The binder, an antibody Fv, covered a mostly helical surface of 3-dehydroquinate dehydratase 1, along with a neighbouring strand. This surface was rich in acidic side chains, with arginines and a few hydrophobic residues among them.

Target sequence: MSNIIIVINGPNLNMLGKREPGIYGGKTLKDIENDCVNAGADLGFSVEFRQSNHEGVLVDWLHEAGERAAGVVINPGAYSHTSIALHDAIRAISTPVVEVHISNIHAREEFRHKSMVSPAAKGMICGFGPYGYVMALHALKNITA

Starting design: VH: QVQLQESGPGLVKPSETLSLTCTVSGFDISGYSFHWVRQAPGKGLEWLGVIYYYGDTYYNTPFTSRLTISVDTSKNQFSLKLSSVTAADTAVYYCARQDKSTIKHWGQGTLVTVSS VL: EIVLTQSPDFQSVTPKEKVTITCRASQSIYGSLHWYQQKPDQSPKLLIKHADKLLSGIPSRFSGSGSGTDFTLTINSLEAEDAATYYCQQGFSYPLTFGQGTKLEIK

This is the structural model for those sequences.
């Protein structure tokens, strides 16, 4: 039985801590990785933490997760709002997927209000900053128990 | 059963465009992603690029200006065009289908020689 | 670009012996490492995906292990038909890359 959780981060998330600090705060993606690894360990998970700007890479990682992971936490970045490919990849796997956004996307520009990913995901967490990732790990613990 | 077969000219002159077609059978091409991989004689495998079912392509860095991968769903085929070829492009060219996250189903390969 | 370095480049092996081939990645690829077998004049054949998942129809004498940067392909009791070139391949990030290959032949 797998205890692997793959945390997947989409475009521009490698710039956390420098870009739009009023929206995202000062934590870097490495800081969030450390939070996820530590929280995951306390929950009995082995966390793999990944980032790519390439949609095809994100799709392939979701397919990989379907074959070897117990769950996925995904922050799709901007692809949340446009990617039918990520939607379809999530529907193609039985592994539970939780979508995360650092900001409250519903309090931002109108084009960010809709997620293509959330209808295929098990659920979505937005607006709680980096802690949303940790909340998603707890949600996966409950779903996989 | 899944089958892929490469076809095209076995000999291409330097500076011209190498053009290959992969014909697939046993499945509908429109739902899958496809790769091109080549192997120079006596050498290892070199990934060229991928086309996803939704049309996006990614090419290996040395090929970004010369390589085009495309799909023709009406013919159940995908293709490779490599422009401005040199002798260094002489290789066996394989088409392959991705199965989930891995390259699993390979064609038999076709040798293309770049020579005057 | 992620470089994969295989060891050894070449090995001459007696039938029924254990063979170990290693693959080292230049950065962590977690478990996104795949193994292929290529016999002369044939296309590559996928043996193992995701470091340790043996494909259906591949003999159980083949196994894979490792994660992160260090990976191993093992043939527990070599048979004559296993004479081939073996490649590791990372599926973690673009460009996708292969190791340089390990040629096994029978003594």

Every structure and outcome here was computed, and none rests on a binding measurement. Binder residues are marked HC (heavy chain) or LC (light chain), and unmarked residues belong to the target. Numbering is sequential along each chain. Each variant was built on, and compared with, the baseline: the best design up to that point.

LC G31D put an aspartate in place of a CDR-L1 glycine that grazed E64 and R68. The call was that predicted binding fell sharply. The variant could not be placed reliably; the aspartate may have lacked room or been repelled by E64.

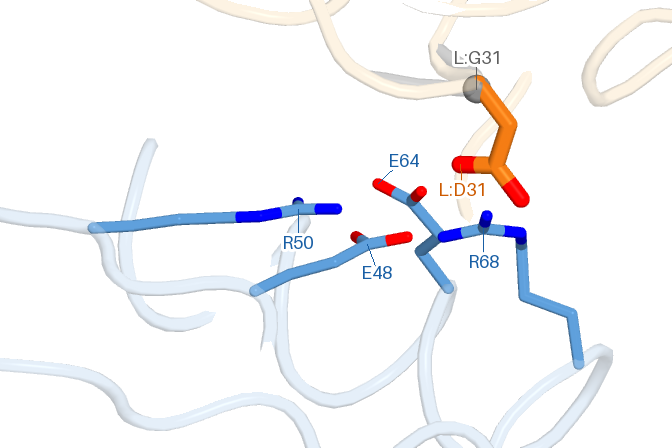
LC G31D overlaid on the baseline pose, with the old side chain gray, the new one orange and target E48, R50, E64 and R68 blue. Throughout, dashed lines are the polar contacts of just the one model drawn; the text counts only contacts that most of the models share.

LC K49H and LC Y94N together replaced a framework lysine salt-bridged to E67 and a CDR-L3 tyrosine resting on V57. The computed verdict was much worse binding. No dependable pose emerged, and either a weaker charge pair or lost aromatic packing could have been responsible.

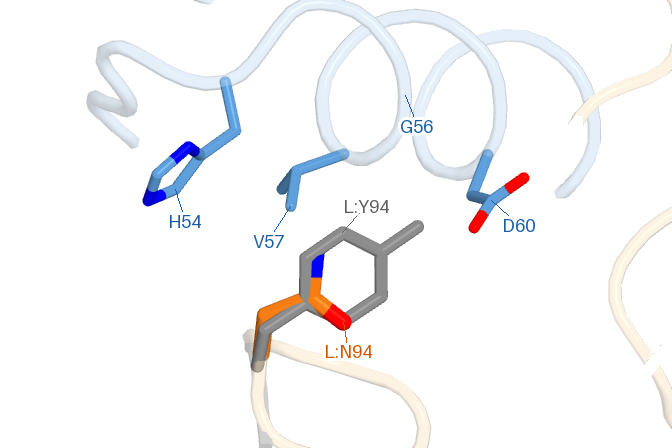
LC Y94N overlaid on the baseline pose near H54, G56, V57 and D60.

LC Y94R changed only the tyrosine against V57. According to the structural model, it greatly decreased binding. The new contacts were uncertain, but a flexible, charged chain was probably a poor substitute for a ring beside valine.

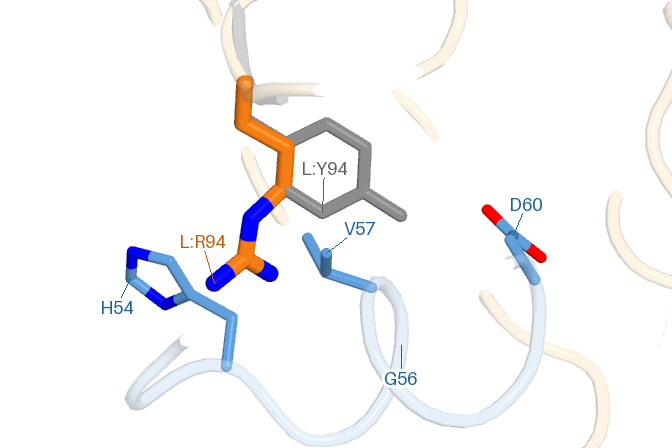
LC Y94R overlaid on the baseline pose near H54, G56, V57 and D60.

HC S101T altered a CDR-H3 serine lying against D60 and E64, while LC Y30I removed a tyrosine that covered E48 and R50 and hydrogen-bonded to the F49 backbone. Predicted binding afterwards was, tentatively, much reduced. Without a trustworthy pose, neither added bulk nor the missing hydroxyl could be singled out.

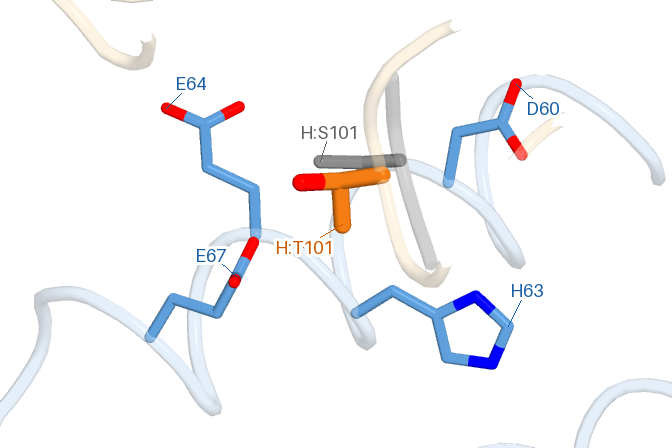
HC S101T overlaid on the baseline pose near D60, H63, E64 and E67.

HC Y54I and HC Y58D replaced two CDR-H2 tyrosines, the first touching E55 and A85, the second H54. Per the model, the pair probably impaired recognition severely. The binding geometry was unresolved; plausible causes were the lost rings and another acid near E55.

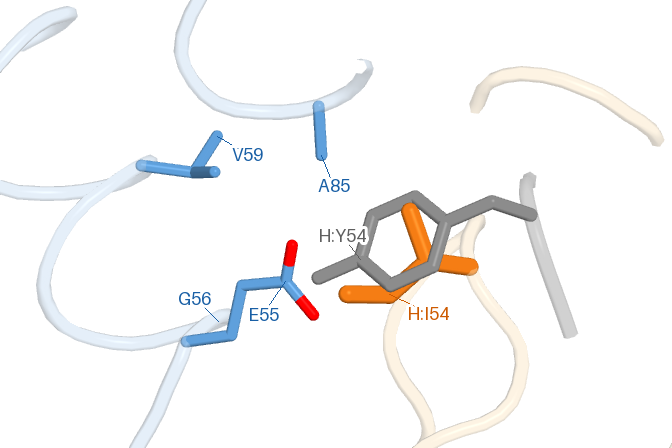
HC Y54I with E55, G56, V59 and A85.

HC S101A removed the hydroxyl from the serine against D60 and E64. In summary, it was a large predicted improvement, and it became the baseline. Alanine touched the same residues, so the contacts did not explain the gain. Shedding a partly buried polar group may have helped in this setting.

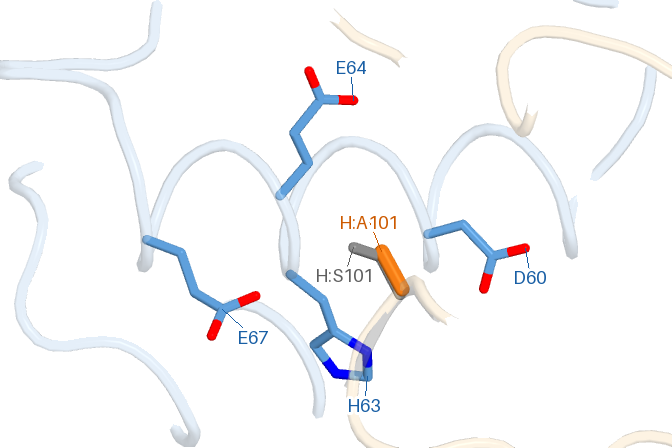
HC S101A with D60, H63, E64 and E67.

LC L96R replaced a CDR-L3 leucine that had no consistent contact with the target. Here the call was that predicted binding rose, and the replacement was carried forward. The arginine formed a salt bridge with D60, probably because it had the reach and charge that leucine lacked. LC K49 also gained packing against E67.

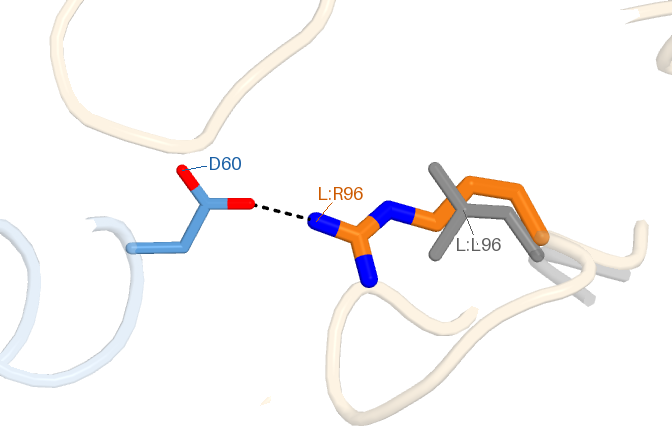
LC L96R with D60.

HC Y52P removed a CDR-H2 tyrosine that lay against and hydrogen-bonded to both G56 (through its backbone) and D60. Alongside it, LC G31K replaced the glycine skimming E48, R50, E64 and R68. The verdict on modelled binding was a steep decline. No clear pose was found; proline may have distorted its loop, or lysine crowded the interface.

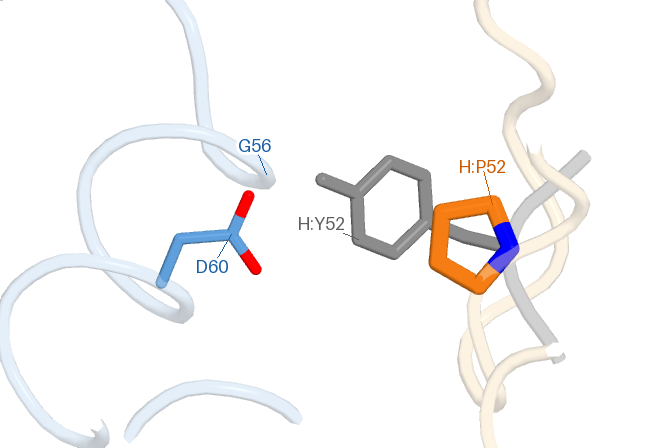
HC Y52P with G56 and D60.

HC A101S restored serine where alanine now touched D60. The structural model left binding about the same, and the baseline kept alanine. Serine contacted D60 and E64 again. Alanine's earlier advantage may therefore have depended on its surroundings, which now included LC R96 at D60.

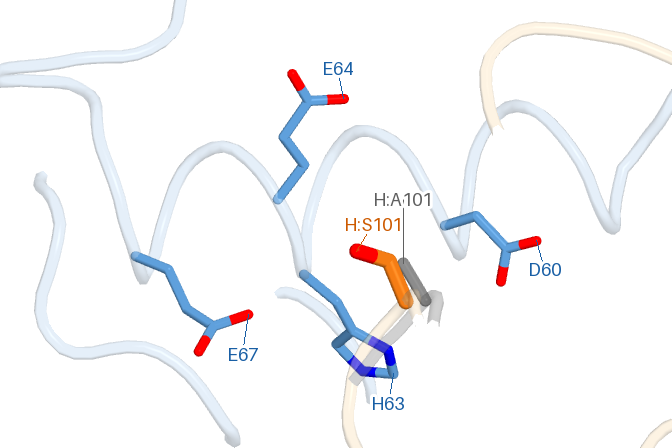
HC A101S with D60, H63, E64 and E67.

LC S32G removed a CDR-L1 side chain hydrogen-bonded to E64. Expected binding afterwards was tentatively unchanged, and serine stayed. Glycine only brushed E64, suggesting that this bond contributed little, perhaps because water could substitute.

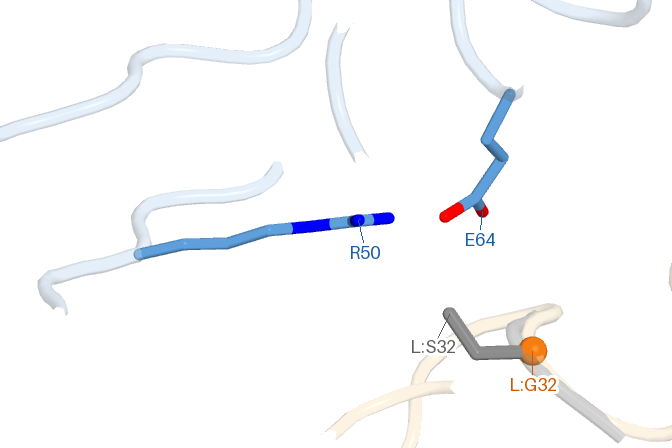
LC S32G with R50 and E64.

HC Y54R replaced a tyrosine now touching A85 and bonded to the G56 backbone. It came with LC H50N, at a CDR-L2 histidine that nestled against E64, E67 and R68 and hydrogen-bonded to E67. Per the model, recognition probably suffered greatly. Arginine kept only the A85 contact, while asparagine kept the E67 bond and R68 packing. HC Y52 lost its G56 bond and D60 packing, and LC K49 its E67 packing, suggesting a looser fit across both chains.

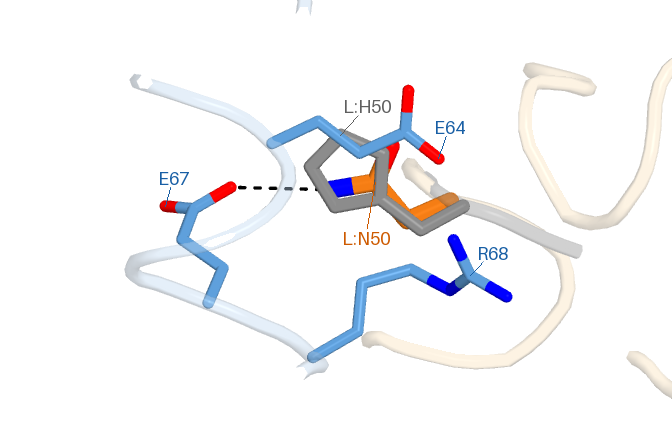
LC H50N with E64, E67 and R68.

LC H50R changed just that histidine among E64, E67 and R68. The prediction amounted to a large setback. Arginine made a salt bridge with E67 and still touched E64, but both it and LC K53 lost contact with R68. The HC Y52 bond to G56 and LC K49 packing on E67 also disappeared. Fit apparently mattered more here than an added charge pair.

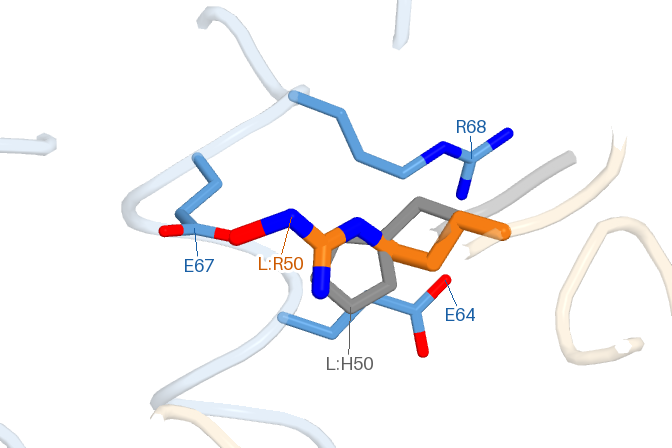
LC H50R with E64, E67 and R68.

HC Y52Q replaced the tyrosine bonded to G56 and D60, and LC F92M a CDR-L3 phenylalanine against R50 and W61. The call on predicted binding was roughly flat, and neither was kept. Glutamine retained G56 packing and the D60 bond, while methionine preserved both packing contacts and its own backbone bond to W61. New contacts may have offset the losses: HC Y53 reached V59 and the A85 backbone, and LC Y94 reached G56.

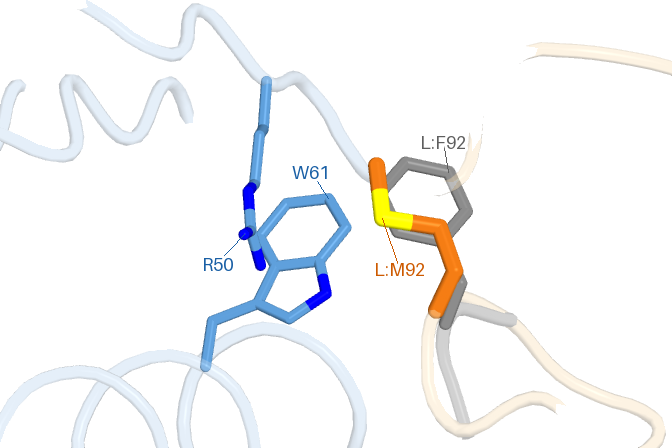
LC F92M with R50 and W61.

HC Y53R replaced a CDR-H2 tyrosine hydrogen-bonded to D88, and LC G31Y the glycine close to E48, R50, E64 and R68. The computed verdict was far poorer binding, with no reliable placement. Crowding at LC position 31 would fit the other replacements there, although the arginine could also have contributed.

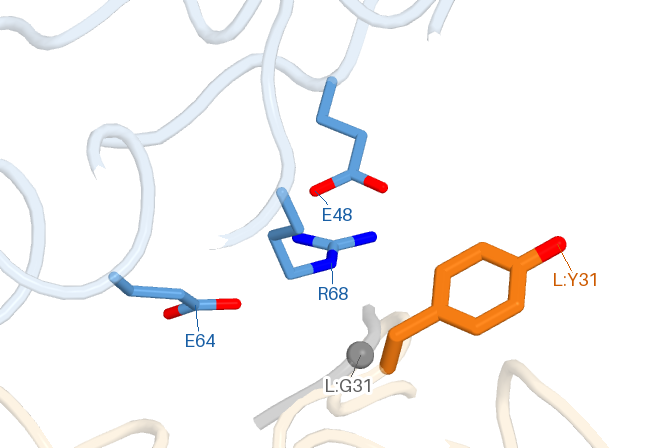
LC G31Y with E48, E64 and R68.

LC Y30L replaced the tyrosine that lay over E48 and R50 and bonded to the F49 backbone. According to the structural model, binding decreased sharply. Leucine kept the packing but lost the hydrogen bond, suggesting that the hydroxyl-bearing ring anchored CDR-L1 to the strand.

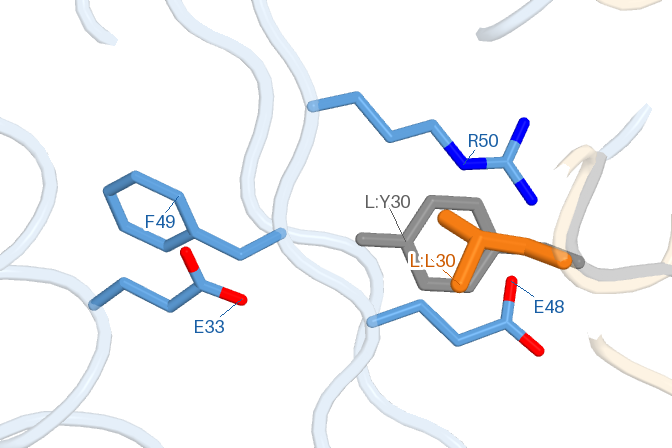
LC Y30L with E33, E48, F49 and R50.

LC H50K put lysine in place of the histidine contacting E64, E67 and R68. Predicted binding afterwards appeared greatly reduced. Its contacts could not be assigned, but as with arginine, a long cation seemed unable to stand in for the compact ring.

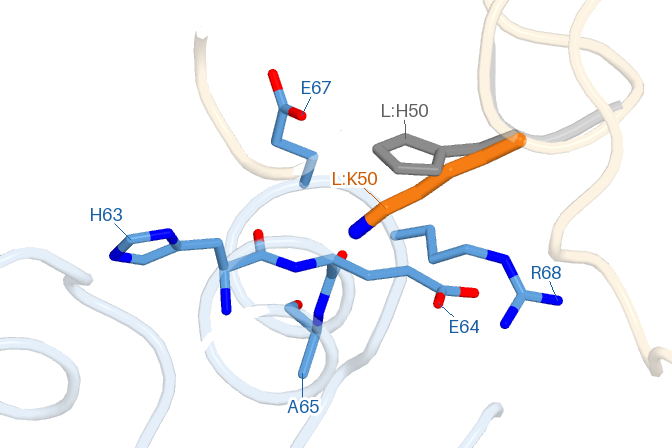
LC H50K overlaid on the baseline pose near H63, E64, A65, E67 and R68.

LC K53M replaced a CDR-L2 lysine lying against R68, and LC G91S a CDR-L3 glycine without lasting target contact. Per the model, the pair probably enhanced recognition, and both entered the baseline. Methionine kept the R68 contact, and serine lightly touched W61. HC Y53 gained a bond to the A85 backbone, while HC Y58 lost its bond and packing with G56. Relief of charge repulsion at R68 or better filling near W61 could explain the gain, but neither replacement was tested alone.

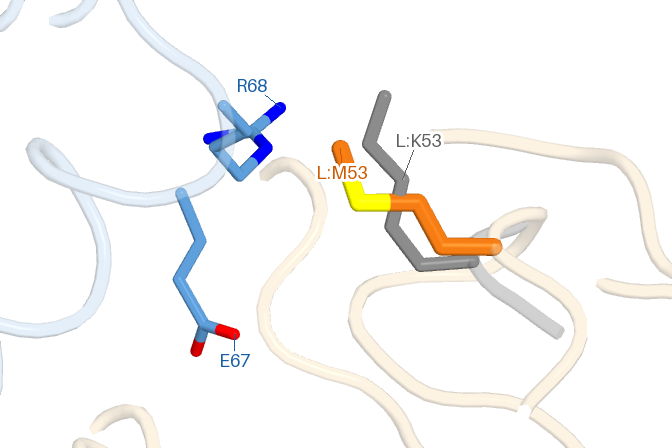
LC K53M with E67 and R68.

That variant was the best overall. It carried HC S101A, LC K53M, LC G91S and LC L96R, had a confidently modelled interface, and was predicted to bind far better than the start.

Final design: VH: QVQLQESGPGLVKPSETLSLTCTVSGFDISGYSFHWVRQAPGKGLEWLGVIYYYGDTYYNTPFTSRLTISVDTSKNQFSLKLSSVTAADTAVYYCARQDKATIKHWGQGTLVTVSS VL: EIVLTQSPDFQSVTPKEKVTITCRASQSIYGSLHWYQQKPDQSPKLLIKHADMLLSGIPSRFSGSGSGTDFTLTINSLEAEDAATYYCQQSFSYPRTFGQGTKLEIK

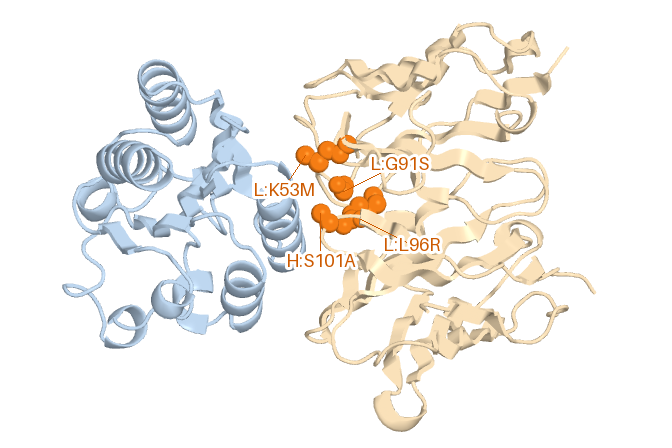
The final complex, with the target pale blue, the binder pale orange and side chains that differ from the start as orange spheres.

The predictions favored well-placed partners for the target's acids: arginine at LC 96 and hydrogen-bonding side chains at HC 52 and HC 98 around D60, with lysine at LC 49 and histidine at LC 50 against E67. They favored tyrosine at LC 30 for the strand and at LC 94 for V57. The CDR-H2 tyrosines covered the region around G56 and A85, though they were only changed in pairs of replacements. LC 92 accepted phenylalanine or, in a paired variant, methionine against W61. Alanine suited HC 101, with serine comparable once LC R96 was present, and methionine at LC 53 was favored together with serine at LC 91.

The predictions argued against enlarging LC G31, swapping LC Y30 for an aliphatic residue, or adding positive charge simply because the surface was acidic. Arginine helped modelled binding where it reached D60 from an unused position, but long cations hurt where they displaced the rings of LC H50 or LC Y94.